# A minibinder against a prophage protein's helical face

A phenylalanine juts from a helix of the target, a prophage protein from Pseudomonadota, into a cluster of nonpolar side chains on a 65-residue minibinder. All structures and binding effects described here were model predictions, and experiments might show otherwise.

Target sequence: MSGKYTPETLLPALRLFIEARNKANAAGFPDNGGAIHSVERIIDVLCIRVKYGLTHVNNLKKMPTAECSIGAYEARQRGDAHLLRIEHVMPQRAFAKKIIDIVEEGATDEEIIAFIEQNYRLVLLNTEETSMLNLKNRSRISPDRLGEAGIVMYQGSA

Starting binder: QLSRALSDAQAQRFFAELQAYFDDLRRQAEEAGVEETEPGSYFYAIDPDEILDRMFRTARRALGQ

Predicted structure:
């Protein structure tokens, strides 16, 4: 069965790993490698499951309703699915930090889910657009980093 | 809930094991020619349930289960 881990399972696990990370940091274990990547893995799967109902992010390419740029829309219309790329509108690590922050501030499970539904956003781009993002420092946090890279969203993809 | 029993020492131990696991995964991705375009993007080549299975098993071992 795809989706072995549901939000009901993932949310307690997220809290466990965040708490463990905090204890390790307080005891002098560096915040890298196993700690932050573990938390980010849980958040990534949780977000994809909550917002899109997907077990693997790559399945977004198969969703006709997936948000896409004009370039990605045209590539899809040509049958060039191999030219599609998935992009986090907010870079993954930045979004994970926001989730960690609200958990540490005492967010309930329902509040975490609502935050994901309201703020987590994936889009489809073509390969040229992802190349332009790489030239523009892909991890930069900006309200319009896609627009700053010259990427225009297809308005009929909502 | 398993989340309420971890000591500082348990947390350090299981993250050290996970760090070794993730380093091994990164090494395997490099050998397969997978390029890491952002921190952690090599995870996209791997079944997320496989990664979560390992993480949760490691946590259970740290709790003595």

That phenylalanine, target F17, lay against binder helices 1 and 3, while helix 2 reached target R41, H56 and Q92. Each round edited the working design, meaning the best binder so far, and was compared with it.

## Helix 1 and the surface from target F17 to G34

Round 1 made the edit F14L, at a binder ring that rested against target F17 and A20. The variant was predicted to bind better and became the working design. Leucine kept only the F17 contact, while binder F56 gained one with target I42. A smaller side chain may have let the neighboring helix settle closer.

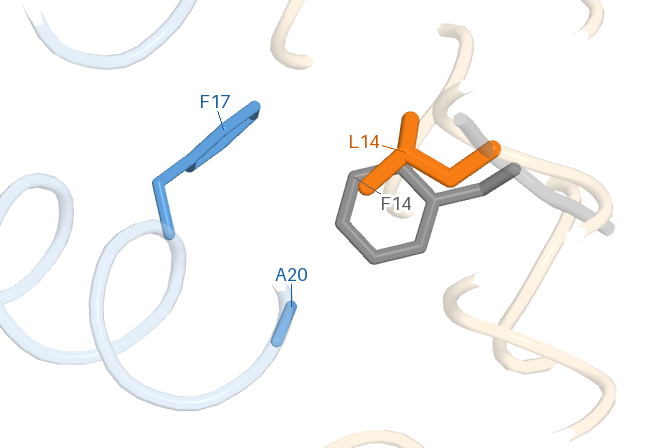
F14L beside target F17 and A20, with the old side chain gray, the new one orange and target residues blue. The close-ups each come from a single predicted structure, whose polar contacts are dashed; a bond that most other predictions lack is treated as absent in the text.

In round 2, Q12E put a charge on a side chain touching target A24 and F29. It ranked about the same and was not kept. Glutamate retained only F29, and binder F15 lost touch with both residues, which suggests some slack at this edge.

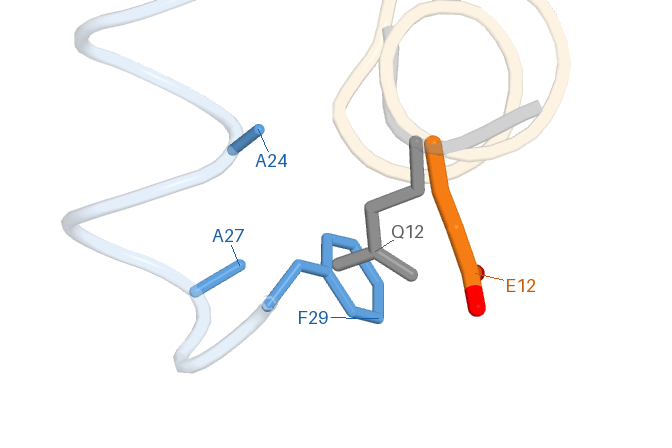
Q12E with target A24, A27 and F29.

Round 3 tried Q19D, replacing a glutamine hydrogen-bonded to target N32. Predicted binding was essentially unchanged, so glutamine stayed. Aspartate lay against target F29 and G33 and bonded to the G34 backbone, apparently an even trade.

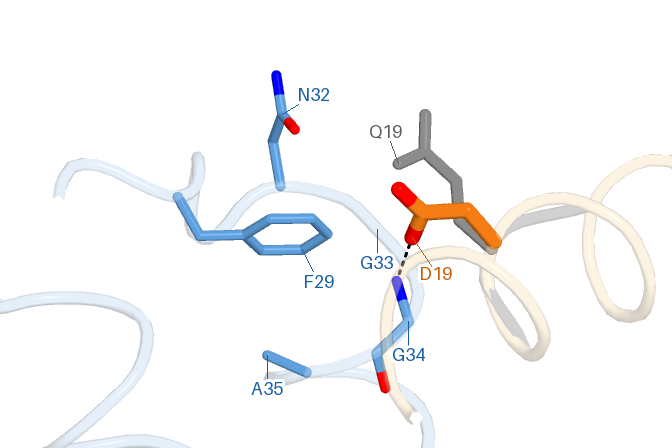
Q19D near target F29, N32, G33 and G34.

## The nonpolar core and its borders

Round 4 combined F15R/F56A. Binder F15 had nestled among target F17, A20, R21, A24, F29, G34 and A35, and binder F56 among target Y5, A13, F17 and I42. The pair was predicted to destabilize the complex severely. Arginine reached only A24 and F29, alanine held no steady contact, and the binder's backbone hydrogen bonds to target K23 and H56 disappeared. Lost nonpolar burial was the likely cause, though the two edits' shares cannot be separated.

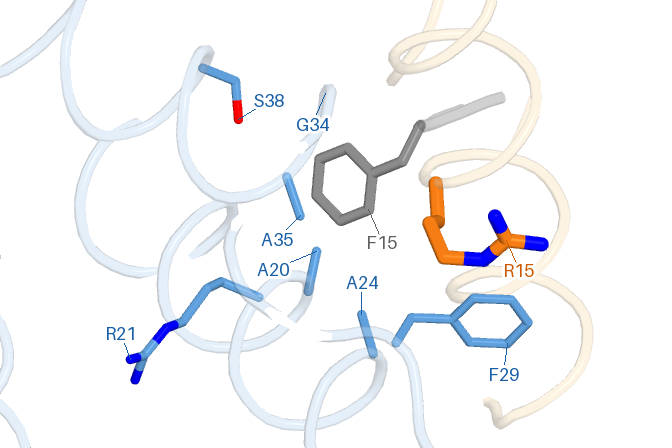
F15R among target A20, R21, A24, F29 and G34.

Round 5 brought T37Q/L52Y. The backbone of binder loop residue T37 had bonded to target R138, and L52 on helix 3 had sat against target Y5, I42 and V45. This design ranked far worse. Glutamine only grazed target R85. Tyrosine kept leucine's partners and added a hydrogen bond to the target R41 backbone, but binder D53 lost its packing against target K4 and Y5. The ring may have been too bulky, or the lost loop bond may have mattered.

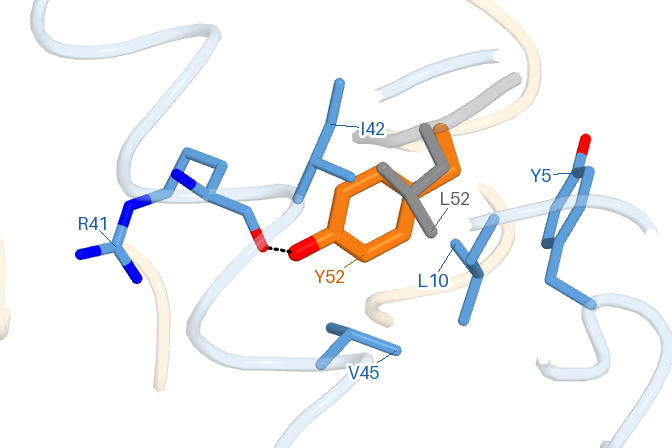
L52Y with target Y5, R41, I42 and V45.

In round 6, F22T replaced a helix 1 ring lying across target G34, H37 and S38. The edit was predicted to impair binding. Threonine merely brushed target G33, and was probably too short to cover the surface that glycine leaves open on the target helix.

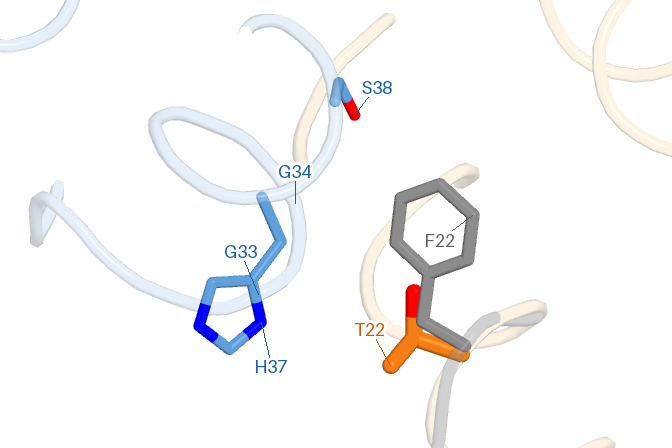
F22T beside target G33, G34, H37 and S38.

## Aromatic side chains on helices 2 and 3

Round 7 made Y44H, where tyrosine touched target V57 and bonded through its backbone to target H56. The ranking hardly moved, and tyrosine was retained. Histidine preserved both interactions, so another polar ring seemed an adequate substitute.

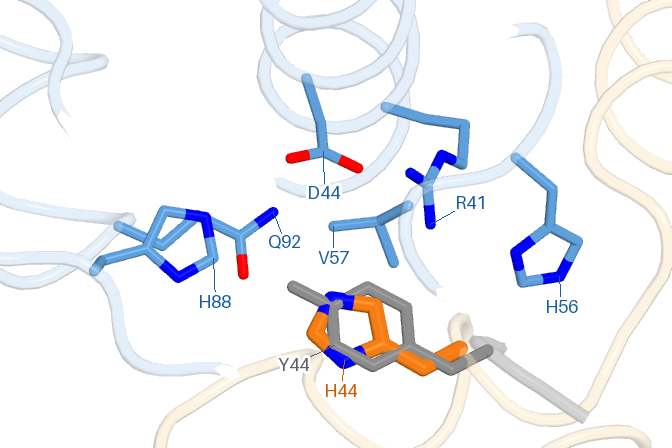
Y44H with target H56, V57, H88 and Q92.

Round 8 paired E35K/F56Y. Binder loop residue E35 had only skimmed target R85, whereas F56 contacted target Y5, A13, F17 and I42. The variant was predicted to bind worse. Lysine found no lasting partner, and tyrosine bonded to the target T9 backbone while giving up F17 and I42. Satisfying the hydroxyl plausibly drew the ring from its nonpolar seat, although the charge reversal could have contributed.

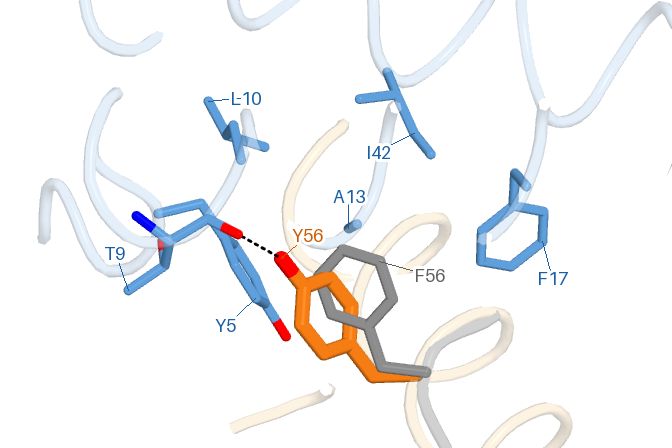
F56Y among target Y5, T9, A13, F17 and I42.

F43Y, in round 9, added a hydroxyl to a ring leaning on target R41. Predicted binding stayed level, leaving the working design unchanged. Tyrosine held the same contact, presumably through the ring face the two residues share. A new backbone bond from binder I46 to target H56 brought no evident benefit.

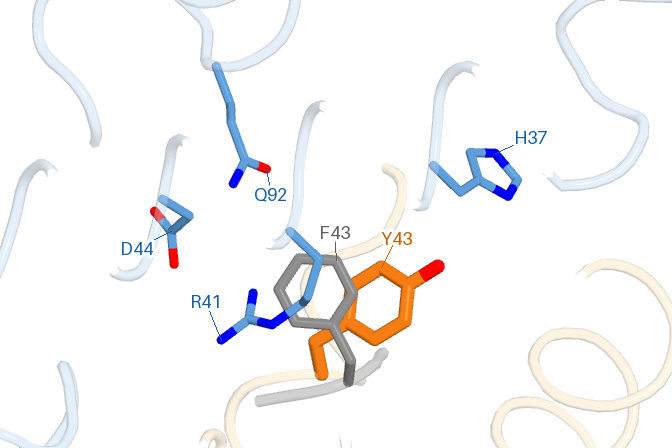
F43Y near target H37, R41, D44 and Q92.

## Around the rim of the site

Round 10 tested Q12F at the glutamine beside target A24 and F29. It ranked about level with the working design and was set aside. The ring touched only F29, suggesting that this edge offered little extra surface to bury.

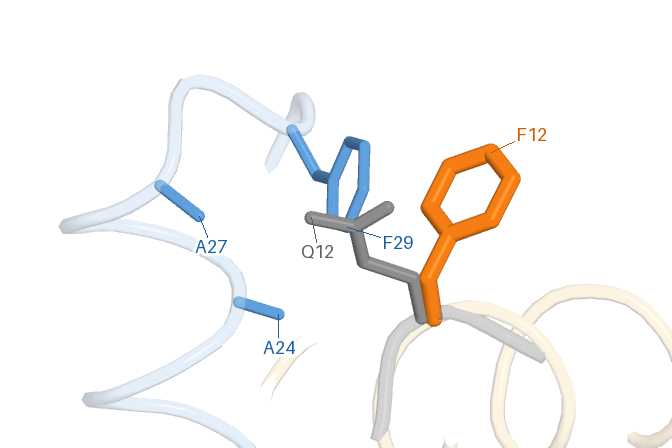
Q12F with target A24, A27 and F29.

In round 11, L18N replaced a helix 1 leucine in contact with target F17. The complex was predicted to be about as stable as before, and leucine stayed. Asparagine hydrogen-bonded to target S38 instead, while binder F15 gained a contact with S38 and binder Y44 a bond to target H88. These may have offset the lost packing.

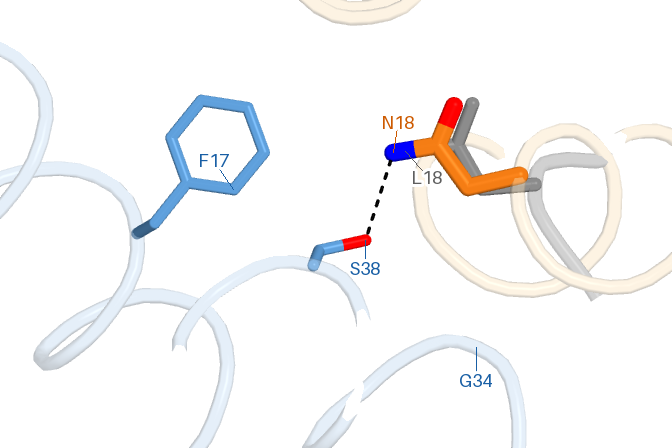
L18N beside target F17, G34 and S38.

Round 12 introduced L18K/D49E, changing that same leucine and a helix 3 aspartate that touched target K4 and bonded to its backbone. Together they were predicted to impair binding greatly. Lysine lay against target G34, while glutamate kept the backbone bond and touched target G3 and Y5. These contacts do not explain so large a loss. Burying a charge near the core is one possibility, but neither edit was tried alone.

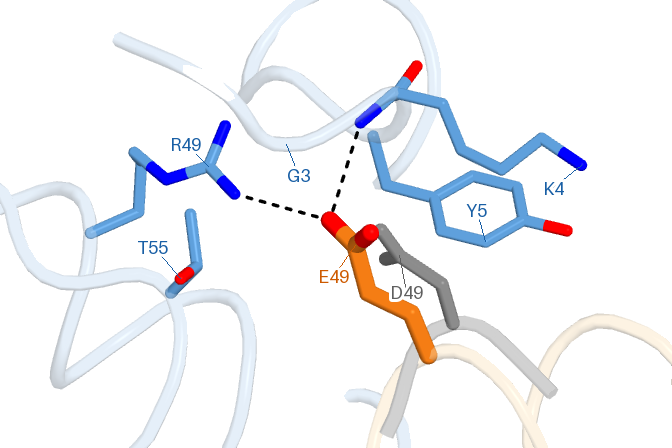
D49E with target G3, K4 and Y5.

Round 13 shortened a binder loop residue with E38D, where glutamate had touched and hydrogen-bonded to target H88. The edit was neutral for predicted binding and was not carried forward. Aspartate formed a salt bridge with target R138, probably exchanging one exposed polar interaction for another of similar worth.

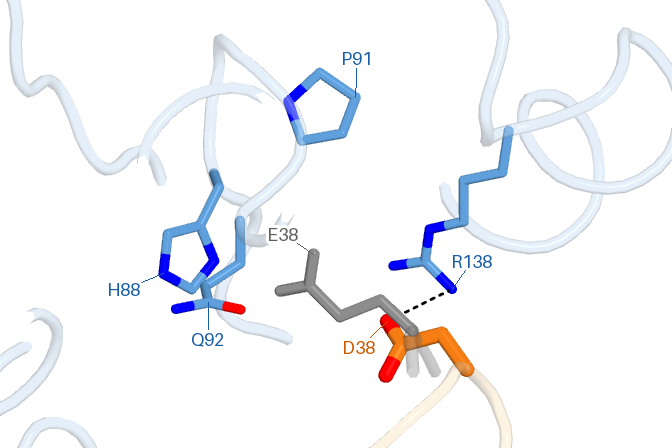
E38D near target H88, Q92 and R138.

## Across the three binder helices

Round 14 joined Q19D/A59F. Binder Q19 had bonded to target N32, and A59 on helix 3 had touched target F17. The pair was predicted to stabilize the complex, and both edits entered the working design. Aspartate again met target F29 and the G34 backbone, while phenylalanine covered target L16 as well as F17. Binder L6 lost L16, but helix 2 gained contacts with target H37 and H88. Since Q19D alone had been neutral, the larger nonpolar side chain at 59 probably supplied the gain, by itself or in concert with aspartate.

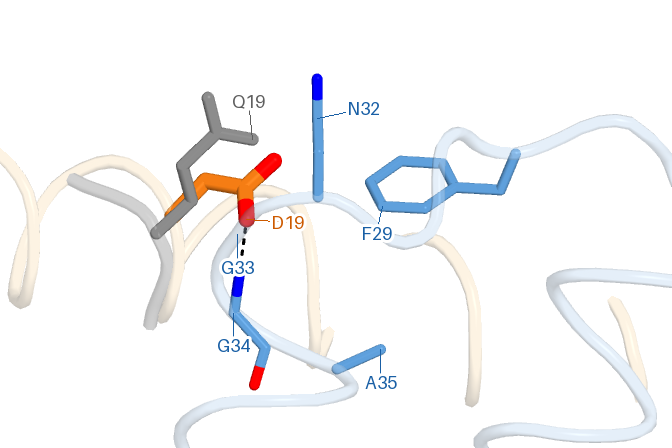
Q19D among target F29, N32, G33, G34 and A35.

Round 15 applied Q12M/F56P, altering the glutamine next to target A24 and F29 and the ring seated among target Y5, A13, F17 and I42. The result ranked far worse. Methionine added target A27 to the glutamine's contacts, but proline made no stable contact. Position 12 had tolerated other edits, so suspicion falls on proline, which removes the ring and tends to disrupt helices.

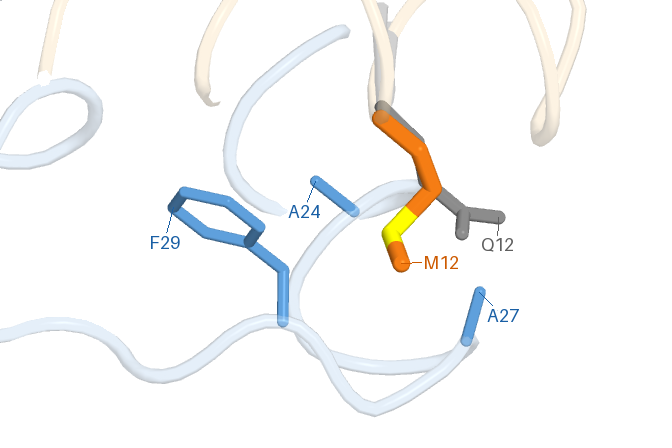
Q12M with target A24, A27 and F29.

Round 16 made F22N/Y44S. Binder F22 had covered target G34, H37 and S38, and Y44 by then touched target D44, V57 and H88, with hydrogen bonds to H88 and Q92. This design was predicted to bind worse. Asparagine bonded to target R41, serine made only glancing contact with target H56 and N58, and binder F43 lost target H37. Removing the ring at 22 had already been costly alone, so serine's share is uncertain.

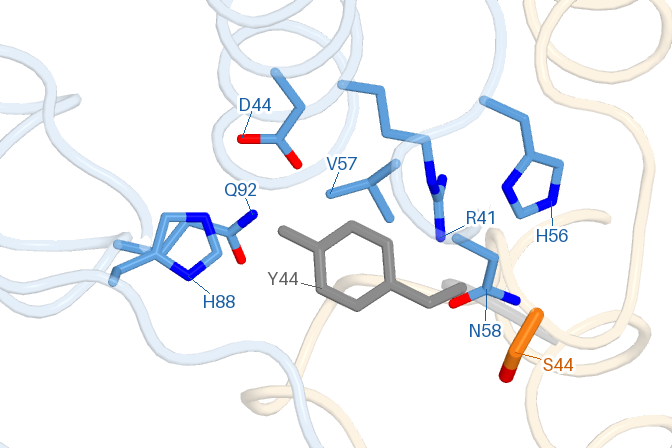
Y44S near target D44, H56, V57, N58, H88 and Q92.

## The whole interface

The best design was the one from round 14, carrying F14L/Q19D/A59F. It ranked far better than the start, and its interface was predicted with confidence.

Final binder: QLSRALSDAQAQRLFAELDAYFDDLRRQAEEAGVEETEPGSYFYAIDPDEILDRMFRTFRRALGQ

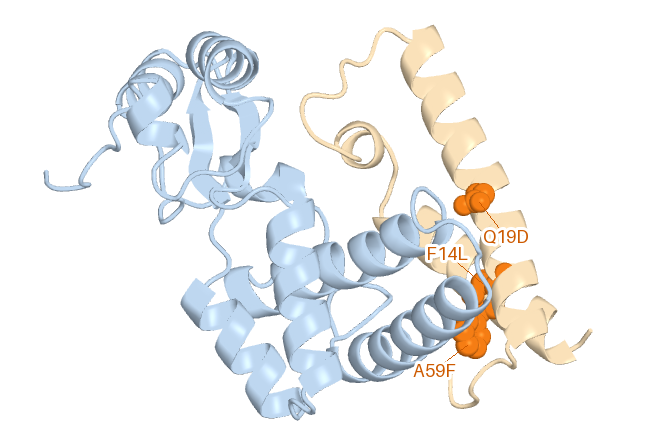
The final complex, with the target pale blue, the binder pale orange and the side chains changed by F14L/Q19D/A59F as orange spheres.

The predictions favor a binder that surrounds target F17 and its neighbors with well-fitted nonpolar side chains: phenylalanine at binder positions 15, 56 and 59, leucine at 14 and 52, and the unedited methionine at 55. Fit seems to matter more than bulk, since the best design had a smaller residue at 14 and a larger one at 59. They also favor phenylalanine at 22 over target G34, H37 and S38. Rings suited the more polar patch at binder positions 43 and 44, where tyrosine and histidine, respectively, were tolerated. Positions 12, 19 and 38 accepted the single edits tried, and a new hydrogen bond or salt bridge did not by itself signal better predicted binding.

The predictions argue most directly against a small polar residue at 22. On the less certain evidence of paired edits, they also disfavor replacing F56, placing a positive charge at 15 or 18, enlarging L52 to tyrosine or lengthening D49 to glutamate.